Q: What chemical problem does this site pose for an antibody?

A: The target is the lactose/cellobiose-specific IIB subunit of a PTS system from Anaerofustis stercorihominis. Its site combines a loop rich in backbone polar groups, exposed hydrophobic helix surfaces and charged edges. A binder must cover the greasy parts without leaving buried polar groups unpaired. All structures and binding effects here are inferred by computation, not observed.

Q: The target sequence is: MSKHINIVVSCGTGMATSTIVEQEIKQILKEENINASIIKCSTMALDSNLENADVVFLSTNYKLPDTVKWMSVFSLISGINEDEERDKIRKLLHEVSDS

The starting antibody Fv is: VH: QVQLVQSGAEVKKPGASVKVSCKASGYTSSYLIINWVRQAPGQGLEWMGWISFRRGLTNYAQKVQGRVTMTADTSTSTAYMDLRSLRSDDTAVYYCAREFFDSYYDEEYSMDVWGQGTTVTVSS VL: DIVMTQTPLSLSVTPGQPASISCKSSQSVLEKNRFIDFYWYLQKPGQPPQLLIYEISKRFSGVPDRFSGSGSGTDFTLKISRVEAEDVGIYYCMQTNDSSMTFGQGTKVEIK

Computed backbone of the complex, before any changes:
């Protein structure tokens, strides 16, 4: 039984792109049987959501400190190298969930 | 540089279906996202949903859920909106409008480019 | 279900005078765990809408600086410092959230 993890998804200000990423992440969580909550926020609200985040998924060039576990998920929007990047997402989610 | 060109006006009877097309031309990305927005005569704008060309992911407004199907053809850069079981209050101009996203420049806009609109008239 | 209420619904302005349009949302942009953004659009007579303001207060490319957006929480305002003939049309606010996009009912601006 994995820990419940808190995920933040931030895709600039676009509702459509954030929804796309959220739905792809939800699919991965279901496939991997990981218990998580997802919060979508704009980059303007990102700093206020970092303290309680176990992992942050970004689709923009926003710079996060090295103390935050994060990964770019632009591949979930663009499709470029998607399969490889999905594997990286799975590894990161298990790393956070199993620790 | 991006233009959205829609199909022509349609006249339909109640109970029929209509399929409106929206072709993106000019420089476009492979992950185009298109909104559909309608405007009844003398009324305001009503968002109907969007479709992402990649994987055909859709998000429909609750009011039209169950009557609308949005599809996309990536080979022709064309989005389609199919509205079924038409009623007289579906008489409107139907617009397509894109979501813009560029992660390199951190630019994101909602509905920055609009099609010219397609008039759909539902009457007996 | 978000309701966006614009006031006034119609505005008649002497050329060169300021105009102010209010938009009130039934759902606060300050609510946590929500993705919310706020836009203004102008629909000139016989044209599709065009984007004016995104992220509450940022002007879209090519929009004159006489247009300004402001607000927070549930209350938002579009101001035109000096109305010109080309500014005639219907102005719409729009708010996004997690699952929907909702327009206000529109404000018609005309020259008297």
């Amino acid at each position: 039984m994995s820990k419940h993890i808190n995920i933040v998804v931030s895709c600039g200000t676009g509702m459509a792109t954030s929804t796309i990423v959220e739905q792809e992440i939800k699919q991965i969580l279901k496939e991997e049987n990981i218990n998580a909550s997802i919060i979508k926020c704009s980059t303007m609200a990102l700093d206020s959501n970092l303290e309680n985040a176990d992992v942050v998924f970004l689709s923009t060039n926003y710079k996060l400190p090295d103390t935050v576990k994060w990964m770019s998920v632009f591949s979930l929007i663009s499709g470029i190298n998607e399969d490889e990047e999905r594997d990286k997402i799975r590894k990161l989610l298990h790393e956070v969930s199993d620790s | 540089q991006v233009q959205l060109v829609q199909s022509g006006a349609e006249v339909k009877k109640p109970g029929a279906s209509v399929k409106v097309s929206c072709k993106a031309s000019g420089y476009t990305s492979s992950y185009l996202i298109i909104n559909w927005v309608r405007q009844a005569p003398g009324q305001g704008l009503e968002w109907m949903g969007w479709i992402s060309f990649r994987r055909g992911l859709t998000n429909y407004a609750q009011k039209v859920q169950g009557r609308v199907t949005m599809t996309a053809d990536t080979s022709t850069s064309t989005a389609y909106m199919d509205l079924r079981s038409l009623r007289s209050d579906d008489t409107a101009v139907y617009y397509c409008a894109r979501e813009f996203f560029d992660s390199y420049y951190d630019e994101e806009y909602s509905m920055d480019v609009w099609g010219q609109g397609t008039t759909v008239t539902v009457s007996s | 279900d978000i309701v966006m209420t614009q006031t006034p619904l119609s505005l008649s302005v002497t050329p060169g005078q300021p105009a102010s349009i209010s938009c009130k949302s039934s759902q606060s942009v300050l609510e946590k765990n929500r993705f919310i953004d706020f836009y203004w659009y102008l629909q000139k007579p016989g044209q599709p809408p065009q984007l004016l303001i995104y992220e509450i207060s940022k002007r879209f490319s090519g929009v004159p600086d006489r247009f300004s957006g402001s607000g927070s929480g549930t209350d938002f305002t579009l101001k035109i410092s000096r109305v010109e003939a080309e500014d005639v049309g219907i102005y719409y606010c729009m708010q996004t959230n997690d699952s929907s996009m909702t327009f206000g009912q529109g404000t018609k601006v005309e020259i008297k």

How do they meet?

A: The heavy chain covers the target's M15 to I20 helix and its F74 and I77 patch, while the light chain lies along the G12 to G14 loop and K40 to S42 strand. Numbering is sequential in each chain. Binder residues are marked heavy or light, and unmarked residues are the target's. Each step is compared with the reference, the best design so far.

Q: What do light D37S in CDR-L1 and light D98E in CDR-L3 do?

A: Predicted affinity holds level. Serine gives up the hydrogen bond to T13, and glutamate rests against K40 without the earlier backbone hydrogen bond. Neither bond seems essential, and the start remains the reference.

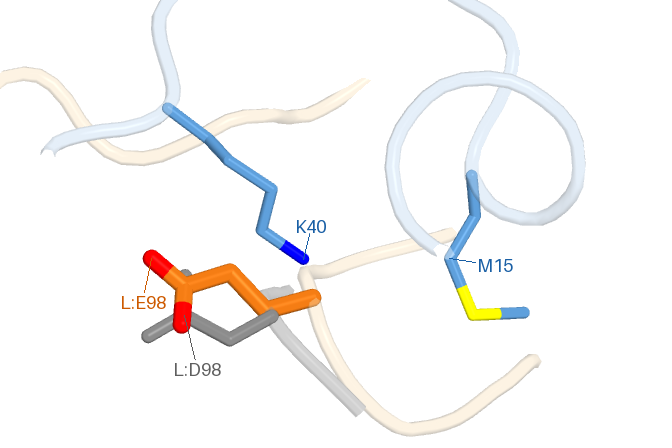
Light D98E near target M15 and K40, with the old side chain gray, the new one orange and target residues blue. Here and below, any dashes link polar atoms that lie close in one sampled model; the description keeps to bonds found in a majority of the models.

Q: And heavy I33D in CDR-H1 with light F35Y in CDR-L1?

A: This is a far poorer predicted binder, with no reliable placement on the target. In the reference, the isoleucine touches A16 and I20, and the phenylalanine covers G12 to M15, C41 and S42. A buried charge or a crowded hydroxyl could be responsible.

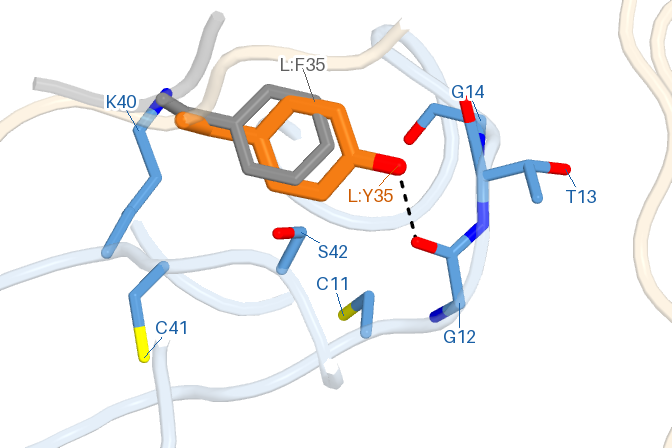
Light F35Y with target C11 to G14 and K40 to S42.

Q: What about heavy W50Q and heavy R54A, both in CDR-H2?

A: Computed binding goes down sharply, and the pose becomes uncertain. The changes remove a tryptophan spanning M15, A16, T19 and I20, and an arginine that bonds to the I77 backbone and pairs with E82. Either loss could be costly.

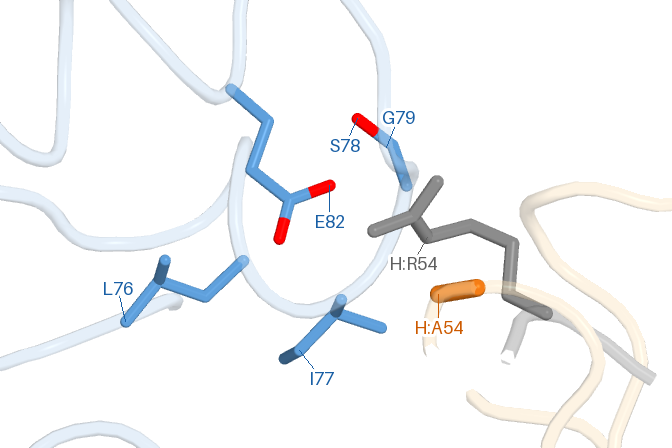
Heavy R54A with target L76 to G79 and E82.

Q: How does heavy R55N in CDR-H2 fare with light F35L?

A: Predicted affinity is about the same. Asparagine trades salt bridges with E24 and E82 for a hydrogen bond to E24 and removes a positive charge near R86. Heavy R54 picks up E24, perhaps compensating. Leucine keeps much of the ring's coverage, including M15, C41 and S42.

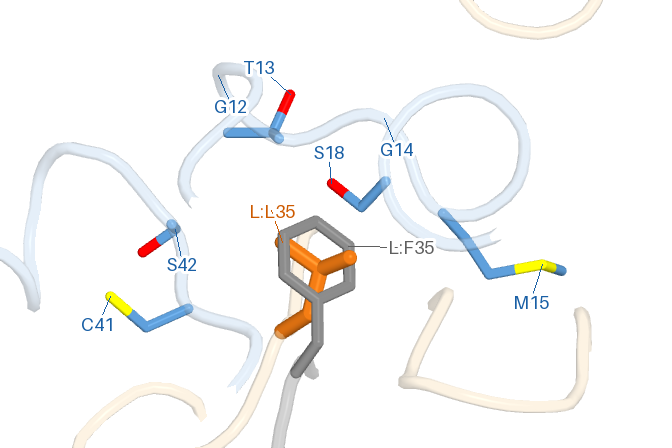
Light F35L with target G12 to M15, S18, C41 and S42.

Q: What follows from heavy S103I in CDR-H3 and light S99D in CDR-L3?

A: The design is about as likely to bind, by the model. Isoleucine keeps the F74 contact but loses the backbone hydrogen bond to N61, while heavy E108 gains one to T13. Aspartate, like serine, only grazes M15.

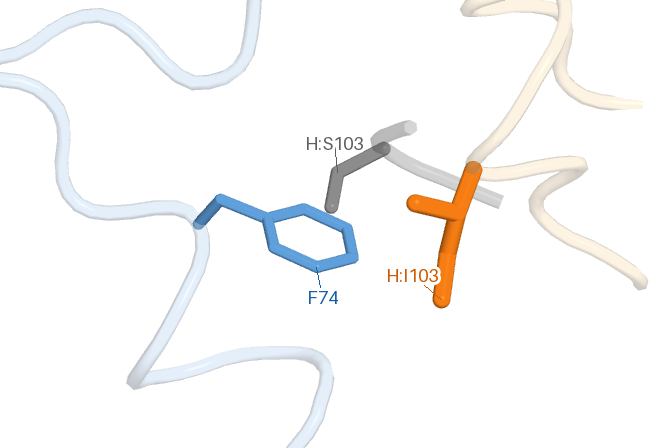
Heavy S103I beside target F74, with the old binder laid onto the new pose.

Q: And light D98N alone?

A: Computed binding hardly moves. Asparagine preserves the backbone hydrogen bond to K40 and lies against it, so the negative charge appears unnecessary despite the neighbouring lysine.

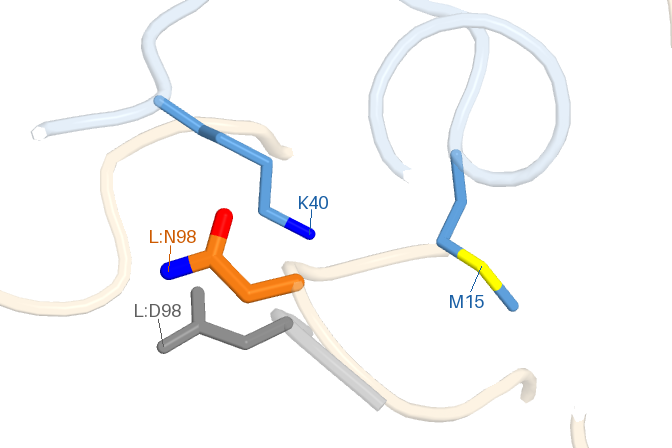
Light D98N near target M15 and K40.

Q: What does heavy Y104S in CDR-H3 do?

A: It leaves predicted affinity level. This position bonds to N61 through its backbone, which serine does equally well, so the ring seems to add little.

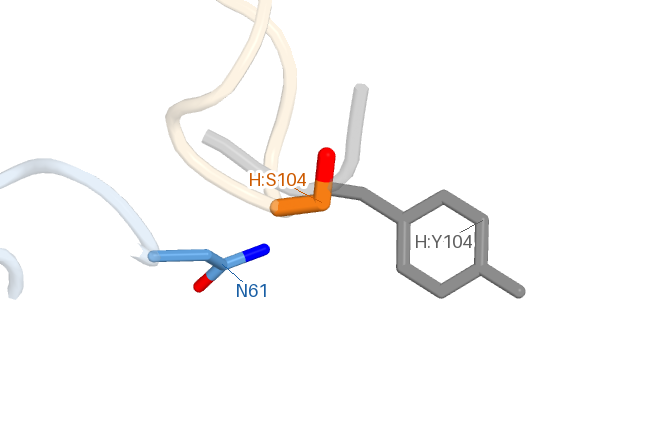
Heavy Y104S beside target N61.

Q: And heavy D106N, further along that loop?

A: It is a comparable predicted binder. The amide stays against T60 and N61, switching its hydrogen bond from the backbone of N61 to that of T60. Contacts with T17, I20 and Q23 loosen elsewhere, with no clear net cost.

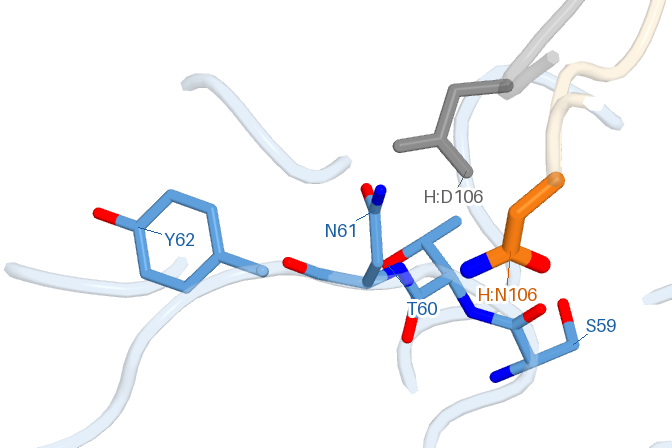
Heavy D106N with target S59 to Y62.

Q: What about heavy Y104K with light E55Q in CDR-L2?

A: Predicted stability is essentially unchanged. Lysine loses the N61 bond and finds no lasting partner, while glutamine keeps touching T13. New hydrogen bonds to T13 from heavy E108 and light Y39 may offset the loss. The reference is still the start.

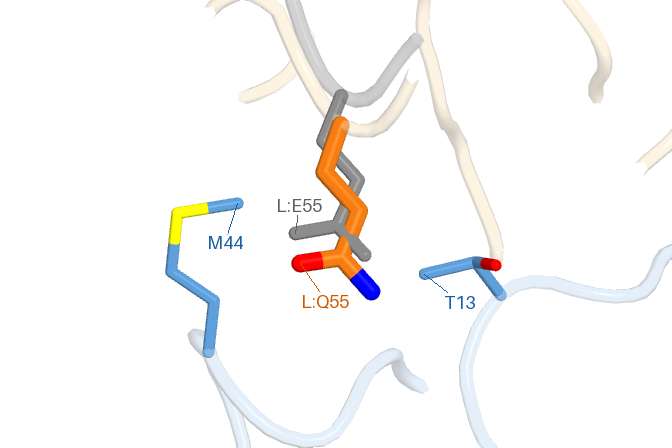
Light E55Q near target T13 and M44.

Q: How do light D37V and light S99T fare?

A: Predicted affinity rises, and both enter the reference. Valine touches T13 without aspartate's hydrogen bond, threonine still only brushes M15, and heavy E108 loses its bond to T17. A nonpolar neighbour may suit the T13 methyl group, which would fit the lack of gain with serine, but neither mutation is tried alone.

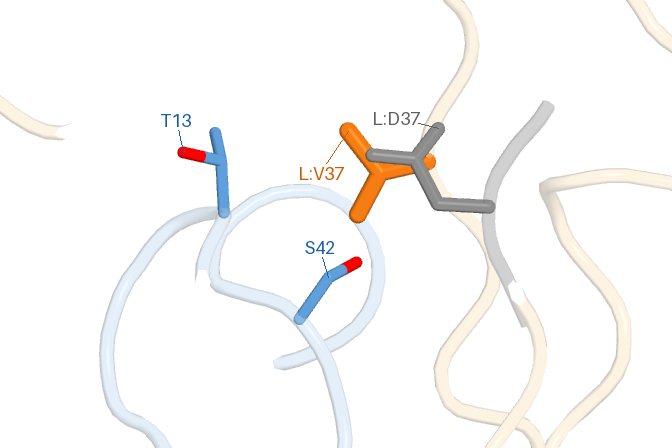
Light D37V near target T13 and S42.

Q: What comes of heavy E99L in CDR-H3 with light N97K in CDR-L3?

A: They are predicted to destabilize the complex. Leucine meets A16 more fully than glutamate does, while lysine stays as marginal to M15 as asparagine. Heavy D106 gains contacts, but heavy W47 and heavy W50 lose M15 and heavy I33 loses A16. That weaker hold on the helix may explain the drop.

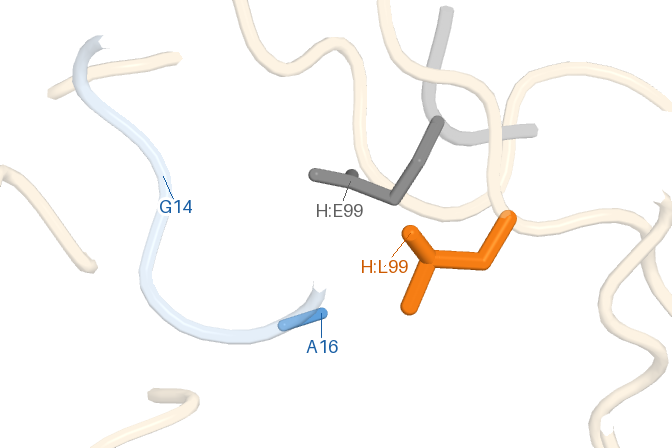
Heavy E99L near target G14 and A16.

Q: And heavy R54F with light F35I?

A: The design is much less likely to bind, by the model, and has no dependable pose. Phenylalanine cannot replace arginine's salt bridge to E82, and branched isoleucine may fit poorly between the target's loop and strand. Since leucine is tolerated there, loss of the light-chain ring alone is an unconvincing explanation.

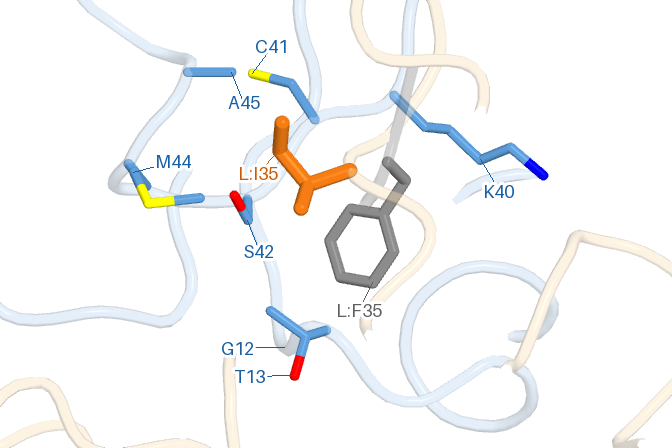
Light F35I with target G12, T13, K40 to S42, M44 and A45.

Q: What do heavy L57D in CDR-H2 and light Y39R do?

A: Computed binding goes down. Aspartate gives up leucine's contacts with I20 and Q23 and sits near E24, where repulsion is plausible. Arginine loses tyrosine's faint touch on T13 and finds no stable replacement. Either could contribute.

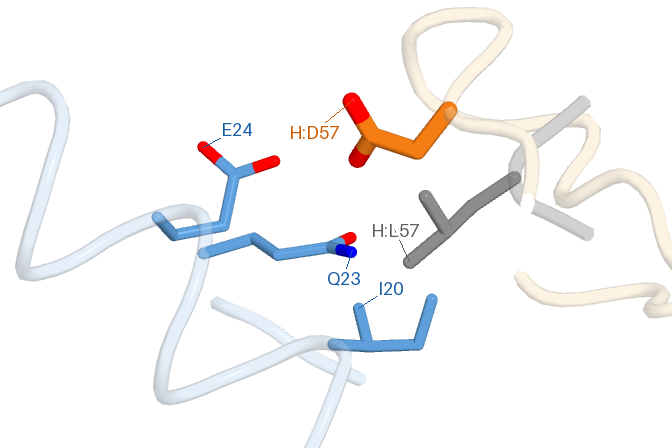
Heavy L57D with target I20, Q23 and E24.

Q: What about heavy F101V in CDR-H3?

A: It is a better predicted binder and becomes the reference. Valine keeps T17 and F74 but releases S59 and I77. Light F35 reaches C11, while light D98 loses its bond to K40. The smaller side chain may let the antibody settle better, though the contacts do not establish why.

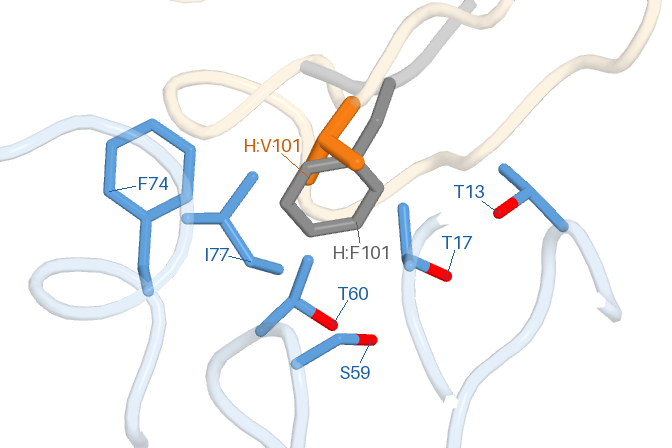
Heavy F101V with target T13, T17, S59, T60, F74 and I77.

Q: And heavy L57P?

A: Predicted affinity stays level, and the reference stands. Proline loses I20 and scarcely reaches Q23. Leucine's contacts therefore look dispensable, suggesting that the earlier drop owes more to aspartate's charge or the accompanying light-chain mutation.

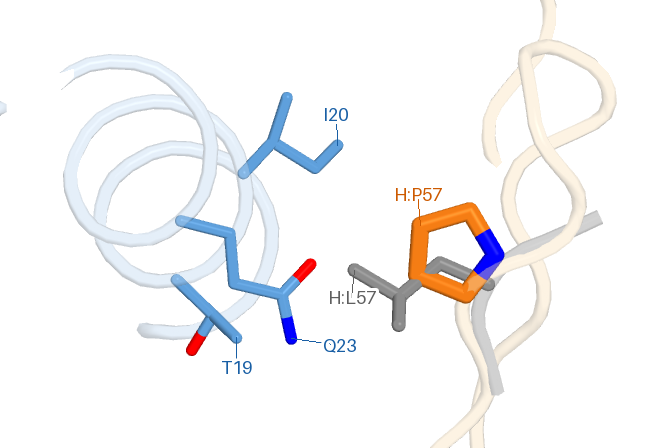
Heavy L57P near target T19, I20 and Q23.

Q: How do heavy I33F and light D98Y fare?

A: Predicted affinity falls steeply. Phenylalanine adds A16 to the I20 contact, and tyrosine remains peripheral, near M15 and K40. The pose shifts, and despite new bonds elsewhere, heavy W47 loses M15, heavy W50 loses A16 and heavy V101 loses F74. Added bulk at either position may force the move.

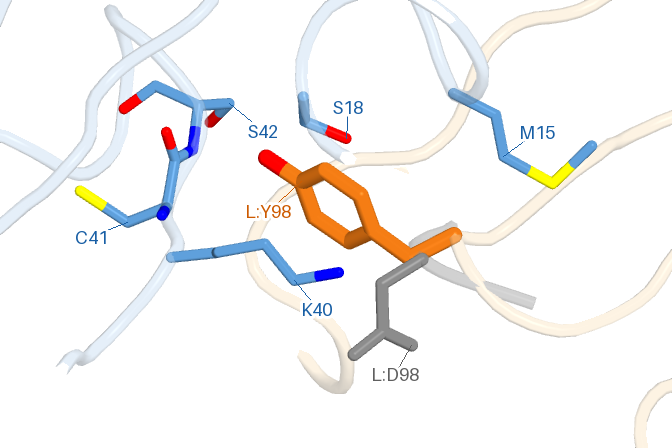
Light D98Y near target M15, S18 and K40 to S42.

Q: What about heavy S110N in CDR-H3 with light T96I in CDR-L3?

A: The pair is predicted to stabilize the complex and joins the reference. Both original residues lie at the edge of contact. Asparagine now hydrogen-bonds to the T13 backbone, and isoleucine fits against G14 and M15. Each suits its neighbour chemically, though their contributions cannot be separated.

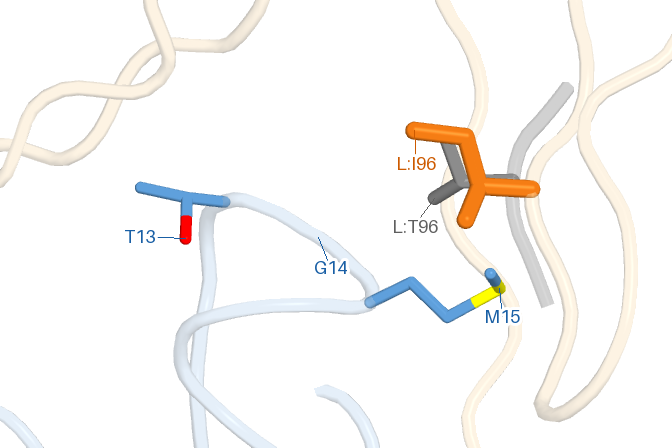
Light T96I with target T13, G14 and M15.

Q: And heavy D102P in CDR-H3?

A: It is a poorer predicted binder. Aspartate only skims T60, and proline only skims F74. However, heavy S103 loses F74, and heavy D106 loses T60 and its bond to N61, despite gains at heavy R55. Proline's restricted backbone probably reshapes the loop.

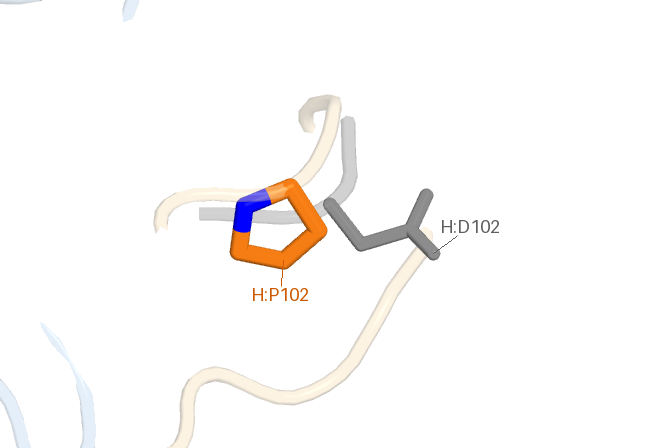
Heavy D102P, with no target residue close enough to be drawn.

Q: Which design comes out best?

A: It carries heavy F101V and S110N with light D37V, T96I and S99T. It is a far better predicted binder than the start, with a confidently modelled interface.

Its sequence is: VH: QVQLVQSGAEVKKPGASVKVSCKASGYTSSYLIINWVRQAPGQGLEWMGWISFRRGLTNYAQKVQGRVTMTADTSTSTAYMDLRSLRSDDTAVYYCAREFVDSYYDEEYNMDVWGQGTTVTVSS VL: DIVMTQTPLSLSVTPGQPASISCKSSQSVLEKNRFIVFYWYLQKPGQPPQLLIYEISKRFSGVPDRFSGSGSGTDFTLKISRVEAEDVGIYYCMQINDTSMTFGQGTKVEIK

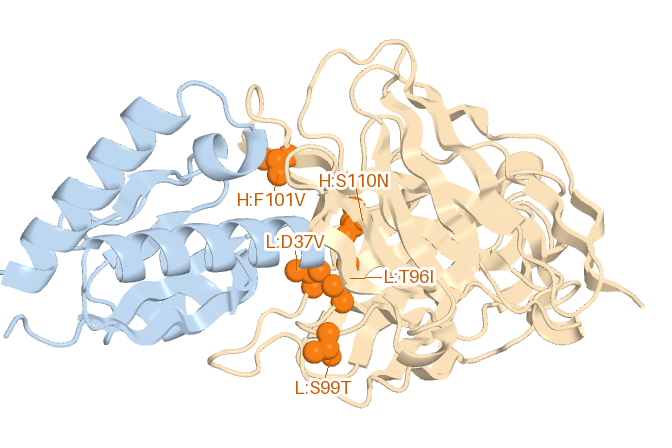
The final complex, with the target pale blue, the binder pale orange and side chains that differ from the start as orange spheres.

Q: What does this target want from a binder?

A: The predictions favor hydrophobic cover around M15 and A16, supplied by heavy I33, W47 and W50 and light I96 and M101. They favor polar partners for the G12 to T17 stretch, whose backbone accepts hydrogen-bond partnerships with heavy E99, E108 and N110 and light Y39. Light F35 bridges the loop and strand, with leucine a possible substitute. Near F74, compact heavy V101 is preferred to phenylalanine, with heavy Y31 covering I77. Heavy R54 supplies a positive charge for E82.

The predictions argue against proline at heavy 102. More tentatively, because the evidence comes from paired mutations, they discourage charge or bulk at heavy 33, replacing heavy W50, R54 or E99, tyrosine or isoleucine at light 35, and an acid facing E24.